A lone tyrosine, on a strand amid a largely acidic patch, was the only aromatic residue in the site we are going to look at. The target was a DUF4258 domain-containing protein from Cyanobacteriota, and the binder was a nanobody. Every structure and binding effect here was computed, and none was measured.

The target sequence, possibly one domain of the protein: MKTTRYFEEFASRKHPEVDREWIKPVLERPVKTEKQANNRISYWGNVEGAGGRVLRVITLEDGETVHNAYFDRNFFRRQQRGEEPK

The starting nanobody: EVQLVESGGGVVQPGGSLRLSCAASGFTFSTNRMYWYRQAAGIERELIASIFPAGIPYYVDSVKGRFTISRDNSENTMYLQMNSLRAEDTGLYYCASHGEGGVSVSASAMKYWGQGTLVTVSS

Predicted structure:
């Protein structure tokens, strides 16, 4: 798994509840993928090992180099309500 | 049985344009990230562009602004519009896919490959 310096030095410390083993499945089979204004790519996926919560993974433009990962509570709440994720 | 079939290659002068197609069958095209690679003589295959299922494109710097990748999920076909072609764009152009979930853009991570379509840019 390729990662940015920011991910290794800051993002992983800020979100210690995120198991790195959850990142690859989300990148491979996301429920949503979106290009951000800064050209990074966001991926959302449910994590069985975390009670079905939604993990948001952010990569560089290549779609491969992980920059950030954290649980997205707003996305999860919308998903539970049956709303189309935006 | 997965098949990827490229077409649209040919001979063109510098500054010219070509449109490549990749027709896919035997897997779920609409949920797979698709890739264009090219290979010049004596060089490893190099990534040129990719496109996500949702239509988000990615380009390497050497083709950004000149090439446009697109896909039609209803026709299981990916396209590469190549404009402002240069001699260094000469090579065999391949489409590729992971097949079953994949993240790496490395050629070694691709499970399926087409046969390639030849693009020759010569003055």
């Amino acid at each position: 798994m390729k990662t940015t310096r920011y991910f290794e030095e800051f993002a992983s410390r800020k979100h210690p509840e995120v198991d790195r083993e959850w990142i690859k499945p989300v990148l491979e089979r996301p429920v949503k993928t979106e290009k951000q204004a800064n050209n990074r790519i966001s991926y959302w996926g449910n994590v069985e090992g975390a009670g079905g919560r939604v993990l948001r993974v952010i990569t560089l433009e290549d779609g491969e180099t992980v920059h950030n990962a954290y649980f997205d509570r707003n996305f999860f709440r919308r998903q539970q309500r049956g709303e189309e994720p935006k | 049985e997965v098949q990827l079939v490229e077409s649209g290659g040919g001979v063109v002068q510098p500054g010219g344009s070509l449109r490549l197609s990749c027709a896919a069958s035997g897997f779920t095209f609409s949920t797979n990230r698709m890739y264009w690679y090219r290979q010049a003589a004596g060089i490893e295959r190099e990534l040129i562009a990719s496109i996500f299922p949702a239509g988000i494109p990615y380009y390497v710097d050497s083709v950004k602004g000149r090439f446009t990748i697109s896909r039609d999920n209803s026709e299981n076909t990916m396209y590469l519009q190549m404009n402002s072609l240069r001699a260094e764009d000469t090579g065999l152009y391949y489409c590729a896919s992971h097949g079953e979930g994949g993240v790496s853009v490395s050629a070694s991570a691709m499970k399926y490959w087409g046969q390639g379509t030849l693009v020759t840019v010569s003055s």

I number residues sequentially along each chain, without an antibody scheme, and that tyrosine was the target's Y43. At the start, the nanobody's CDR2 lay across the target's strands and reached the loop running from E61 to E64. CDR1 also touched that loop, while CDR3 spanned from the loop to the target's helical residues L27 and E28. Each mutant was compared with the best design so far, the incumbent.

Now, when it came to A54→E in CDR2, predicted binding got far worse. The alanine had made no steady contact, yet with glutamate the nanobody could not be placed reliably on the target. Lost contacts cannot explain this, though a longer, negative side chain may have been unwelcome near an acidic surface. The starting design remained the incumbent.

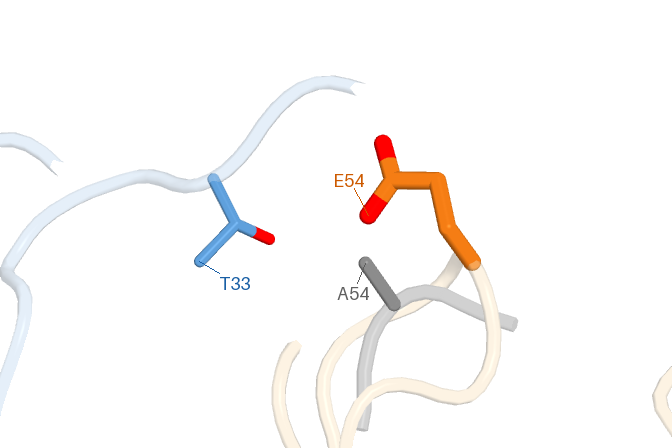
A54→E is shown beside target T33, with the old side chain in gray, the new one in orange and the target in blue. Each close-up shows one of several predicted models, with close polar atoms joined by dashes; the text counts only contacts that most of the models share.

Incorporating F52→L, also in CDR2, boosted predicted affinity greatly. Phenylalanine had rested against target T33 and Y43, whereas leucine lay against I41 and Y43, and binder I56 now reached I41 too. Binder R33 moved its hydrogen bonding from the backbone of target D62 to that of L27 and G63, and framework K64 lost its salt bridge to target E61. The smaller, branched side chain probably let the whole nanobody settle more snugly. This mutant became the incumbent.

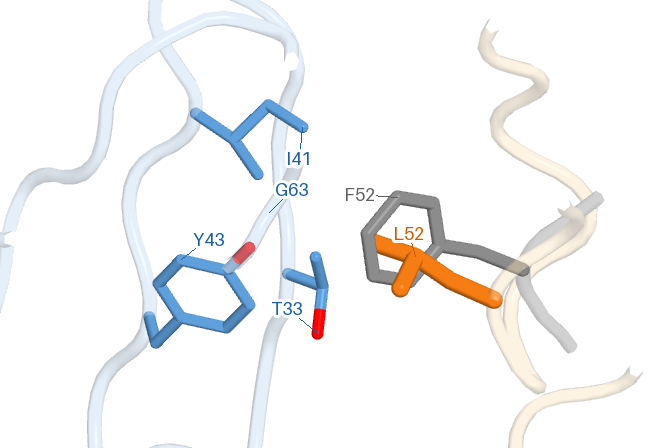
F52→L is shown with target T33, I41, Y43 and G63.

For V105→L in CDR3, the direction of predicted binding was upward. Valine had touched target E64 and hydrogen-bonded to it through the backbone. Leucine kept those interactions and also reached target D62, so its extra length seems to have covered more of the acidic loop. We carry L105 forward alongside L52.

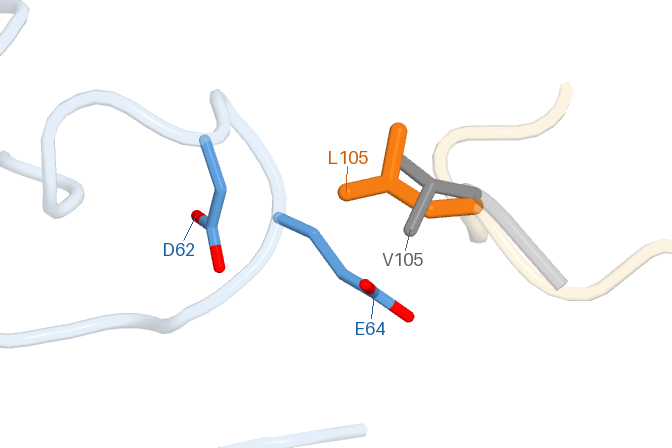
V105→L appears with target D62 and E64.

When it came to R33→Y in CDR1, modelled binding got much worse. The arginine had hydrogen-bonded to the backbone of target L27 and G63, and the tyrosine mutant gave no trustworthy complex. Arginine ends in a fan of hydrogen-bond donors suited to backbone carbonyls, and a stiff ring with one hydroxyl presumably could not bridge helix and loop in the same way.

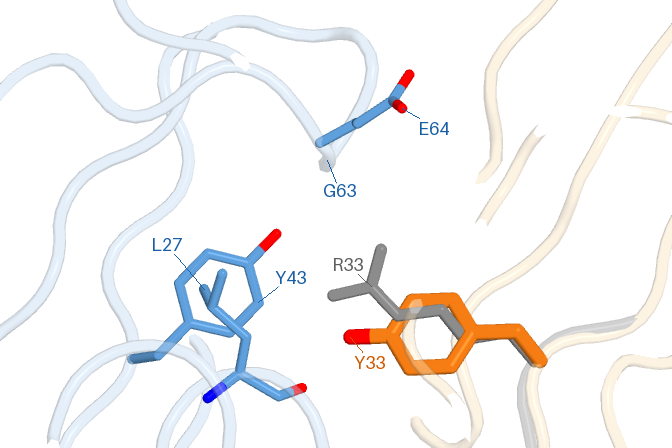
R33→Y is laid onto the earlier design's pose, with target L27, Y43, G63 and E64.

Incorporating V103→P in CDR3 sharply reduced expected affinity. Valine had made a hydrophobic contact with target L27, and with proline no dependable binding arrangement emerged. Proline is nonpolar too, but it restricts the backbone and removes an amide hydrogen, so it may have bent CDR3 out of shape.

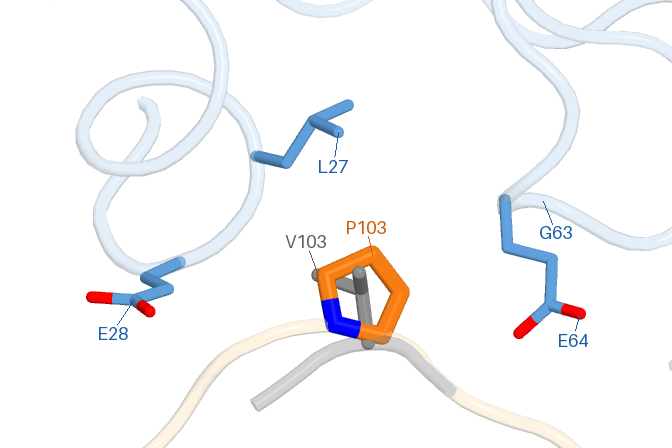
V103→P is drawn with target L27, E28, G63 and E64.

For R33→T, the computed direction was steeply downward. The incumbent's CDR1 arginine had reached the backbone of target L27 and G63, while the threonine mutant could not be positioned with any certainty. Threonine can donate a hydrogen bond, but it was probably much too short. Taken with tyrosine, it suggested that a polar group alone was insufficient here.

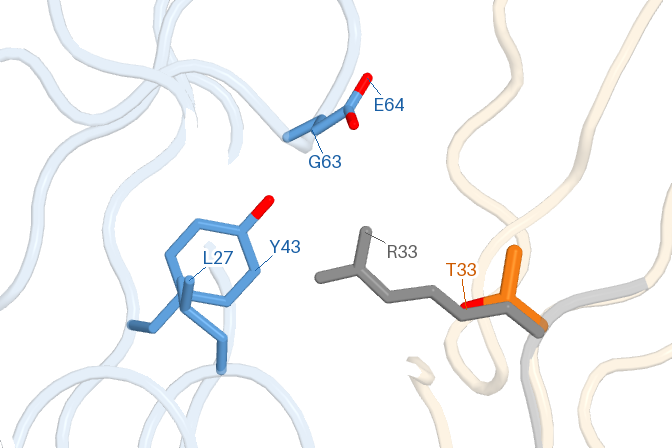
R33→T is overlaid on the earlier design's pose, near target L27, Y43, G63 and E64.

Now, with S104→L in CDR3, predicted binding got far worse. Serine had hydrogen-bonded to target E64, which leucine only grazed. The change also spread: binder R33 left the backbone of target L27 and G63 and returned to that of D62, and binder L52 lost touch with target I41. Leucine's side chain offers a carboxylate no donor, and I would infer that the small hydroxyl had helped hold the wider interface in register.

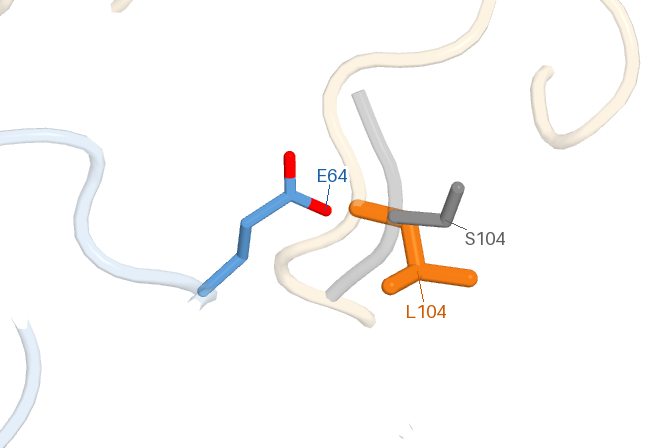
S104→L is shown next to target E64.

Incorporating G102→A in CDR3 cut predicted affinity severely. The glycine backbone had hydrogen-bonded to target E28, and adding just a methyl group left the binding mode unresolved. There may have been no room against the helix, or the loop may have needed backbone angles that only glycine adopts easily.

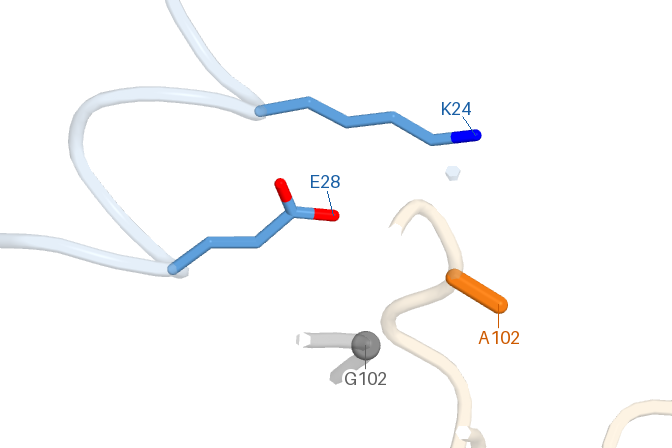
G102→A appears with target K24 and E28.

For Y58→R in CDR2, modelled binding went a long way down. The tyrosine had lain against target E61 and D62, and arginine yielded no convincing complex. You might have expected a positive charge to suit those acidic neighbours. The likelier reading is that the broad, flat ring supplied a fit that a flexible charged chain could not replace.

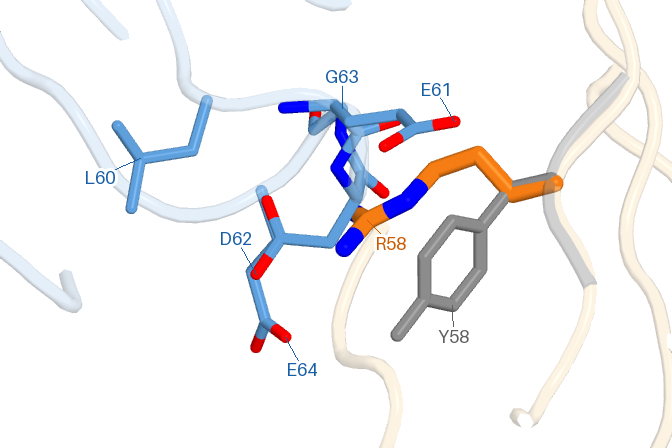
Y58→R is laid onto the earlier design's pose, beside target residues L60 through E64.

When it came to G101→K in CDR3, predicted binding stayed about where it was. Glycine had only brushed target E28, whereas lysine settled against it. The fuller contact brought no clear benefit, perhaps because the cost of ordering a long, well-hydrated side chain offset it. The incumbent kept its glycine.

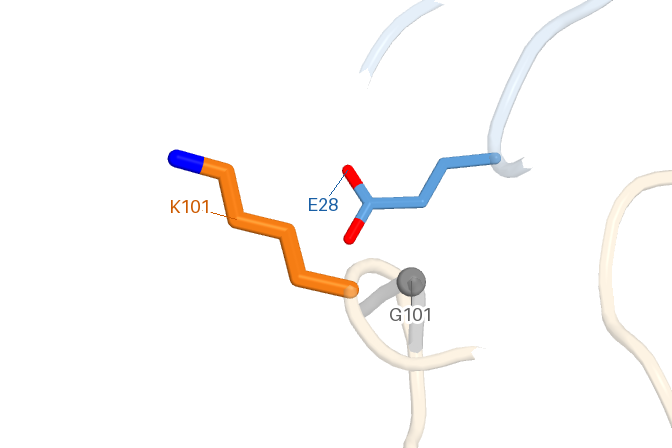
G101→K is drawn beside target E28.

Incorporating R33→P in CDR1 greatly reduced computed affinity. Arginine's hydrogen bonds to the backbone of target L27 and G63 were beyond proline, which has no donor, and no credible placement was found. Proline might also have strained the nanobody's backbone, but the simplest explanation covering tyrosine, threonine and proline was the loss of arginine's long, donor-rich side chain.

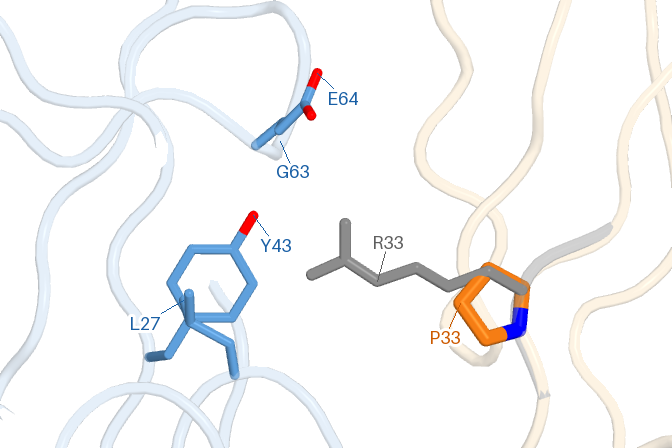
R33→P is superimposed on the earlier design's pose, with target L27, Y43, G63 and E64.

For G102→Y, the predicted direction was sharply downward. Where the CDR3 glycine had offered a backbone hydrogen bond to target E28, tyrosine left the complex uncertain. Since alanine had fared similarly, the trouble probably lay in having a side chain there at all.

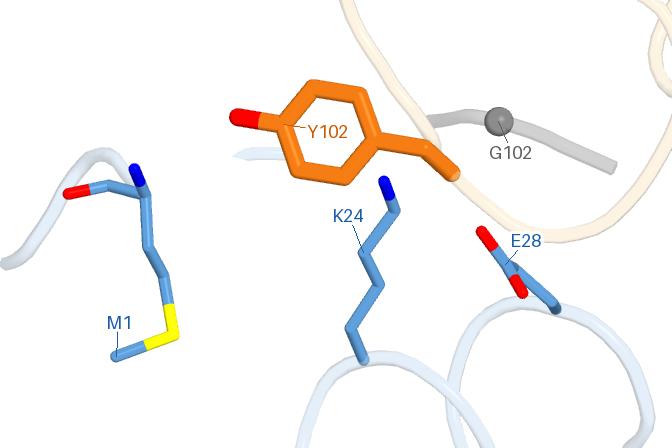
G102→Y is shown with target M1, K24 and E28.

Now, with I56→K in CDR2, expected binding got much worse. Isoleucine had nestled against target E34, K35 and I41 on the strands, and the lysine mutant had no well-defined way of binding. A charged tip was plausibly a poor partner for the nonpolar I41, and target K35 may have repelled it.

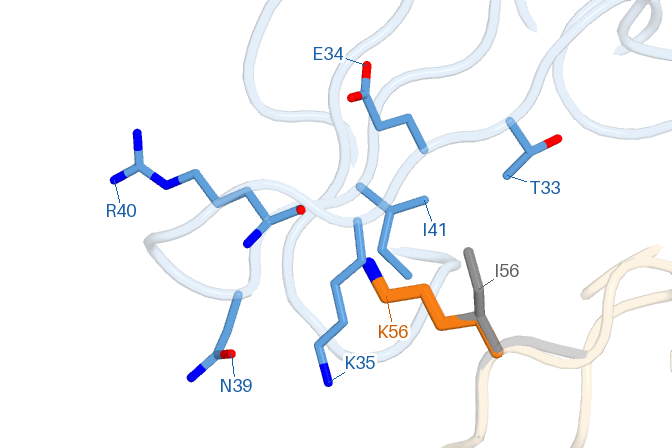
I56→K is laid onto the earlier design's pose, among target residues including T33, E34, K35 and I41.

Incorporating T31→Y in CDR1 boosted predicted affinity. Threonine had made only glancing contact with target E28, while tyrosine leaned against target R29, just beyond the helix. Aromatic rings pair well with arginine side chains, and this one probably extended the interface at its edge. The mutant became the incumbent, carrying Y31 with L52 and L105.

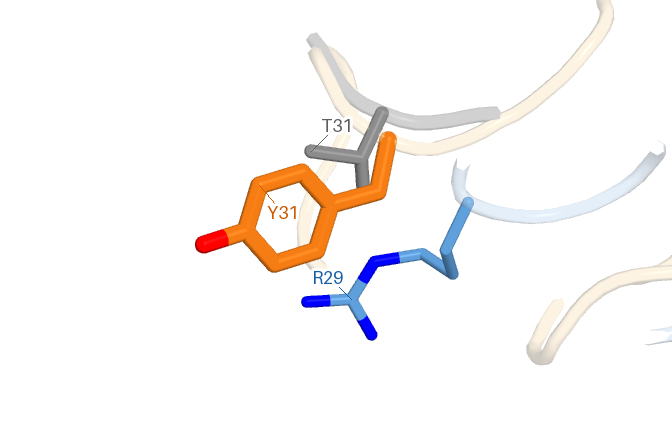
T31→Y appears beside target R29.

For I56→D, modelled binding headed steeply downward. In the new incumbent, this CDR2 isoleucine had covered target T33, E34, K35 and I41, and with aspartate no reliable complex emerged. Both a positive and a negative replacement had now fared badly, which pointed to a need for nonpolar bulk against the strands.

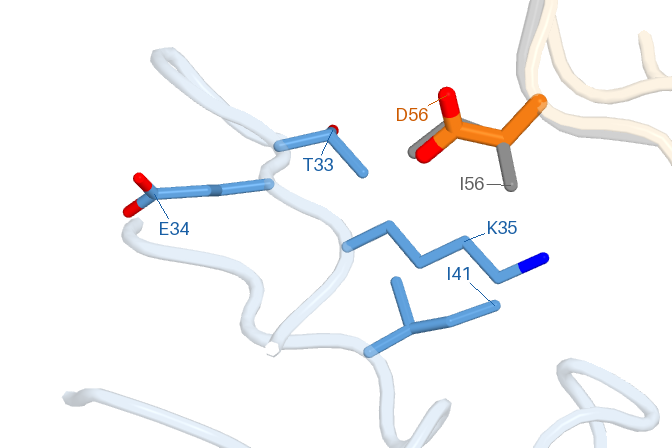
I56→D is overlaid on the earlier design's pose, with target T33, E34, K35 and I41.

When it came to L105→M in CDR3, predicted binding was essentially unchanged. Leucine had rested on target D62 and E64. Methionine stayed against D62 but met E64 through a backbone hydrogen bond. Nearby, binder V103 gained contact with target E64, while binder S104 lost its hydrogen bond to it. These gains and losses may have cancelled, and the incumbent kept leucine.

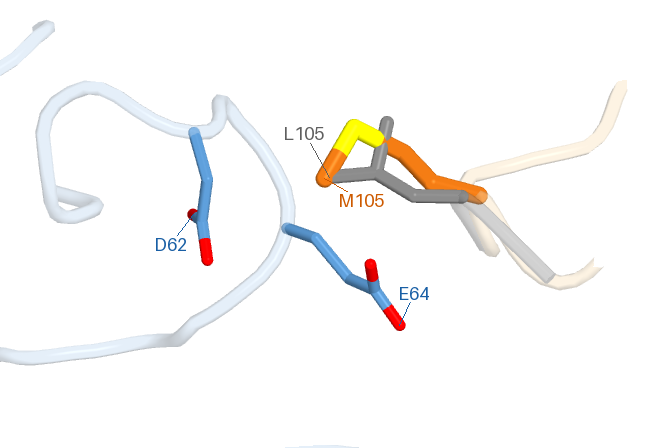
L105→M is drawn with target D62 and E64.

The best design overall was therefore T31→Y + F52→L + V105→L. It was predicted to bind far better than the start, and its interface was modelled with confidence.

Its sequence: EVQLVESGGGVVQPGGSLRLSCAASGFTFSYNRMYWYRQAAGIERELIASILPAGIPYYVDSVKGRFTISRDNSENTMYLQMNSLRAEDTGLYYCASHGEGGVSLSASAMKYWGQGTLVTVSS

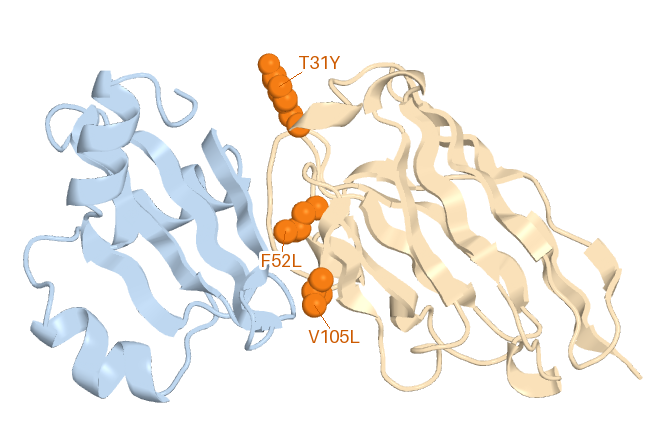
The whole final complex is shown with the target in pale blue, the binder in pale orange and the side chains that differ from the start as orange spheres.

So what did this target want from a binder? On its strands, the predictions favored aliphatic side chains: leucine over phenylalanine at binder position 52, against target I41 and Y43, isoleucine at 56, across target T33 to K35 and I41, and a small alanine at 54, beside target T33. Along the acidic loop, they favored a tyrosine ring at 58 on target E61 and D62, a small hydrogen-bonding serine at 104 for target E64, and a longer nonpolar residue at 105, where methionine did about as well as leucine.

Around the helix, they favored arginine at binder position 33, linking the backbone of target L27 and G63, glycine at 102 against target E28, valine at 103 on target L27, and tyrosine at 31 on target R29. Position 101 accepted either glycine or lysine.

The predictions argued against replacing binder R33 or G102, and against proline at 103, leucine at 104 or the charges tried at 54, 56 and 58. Acidic as the site was, none of the added positive charges improved predicted binding, and every gain came from an uncharged side chain that appeared to fit the surface better.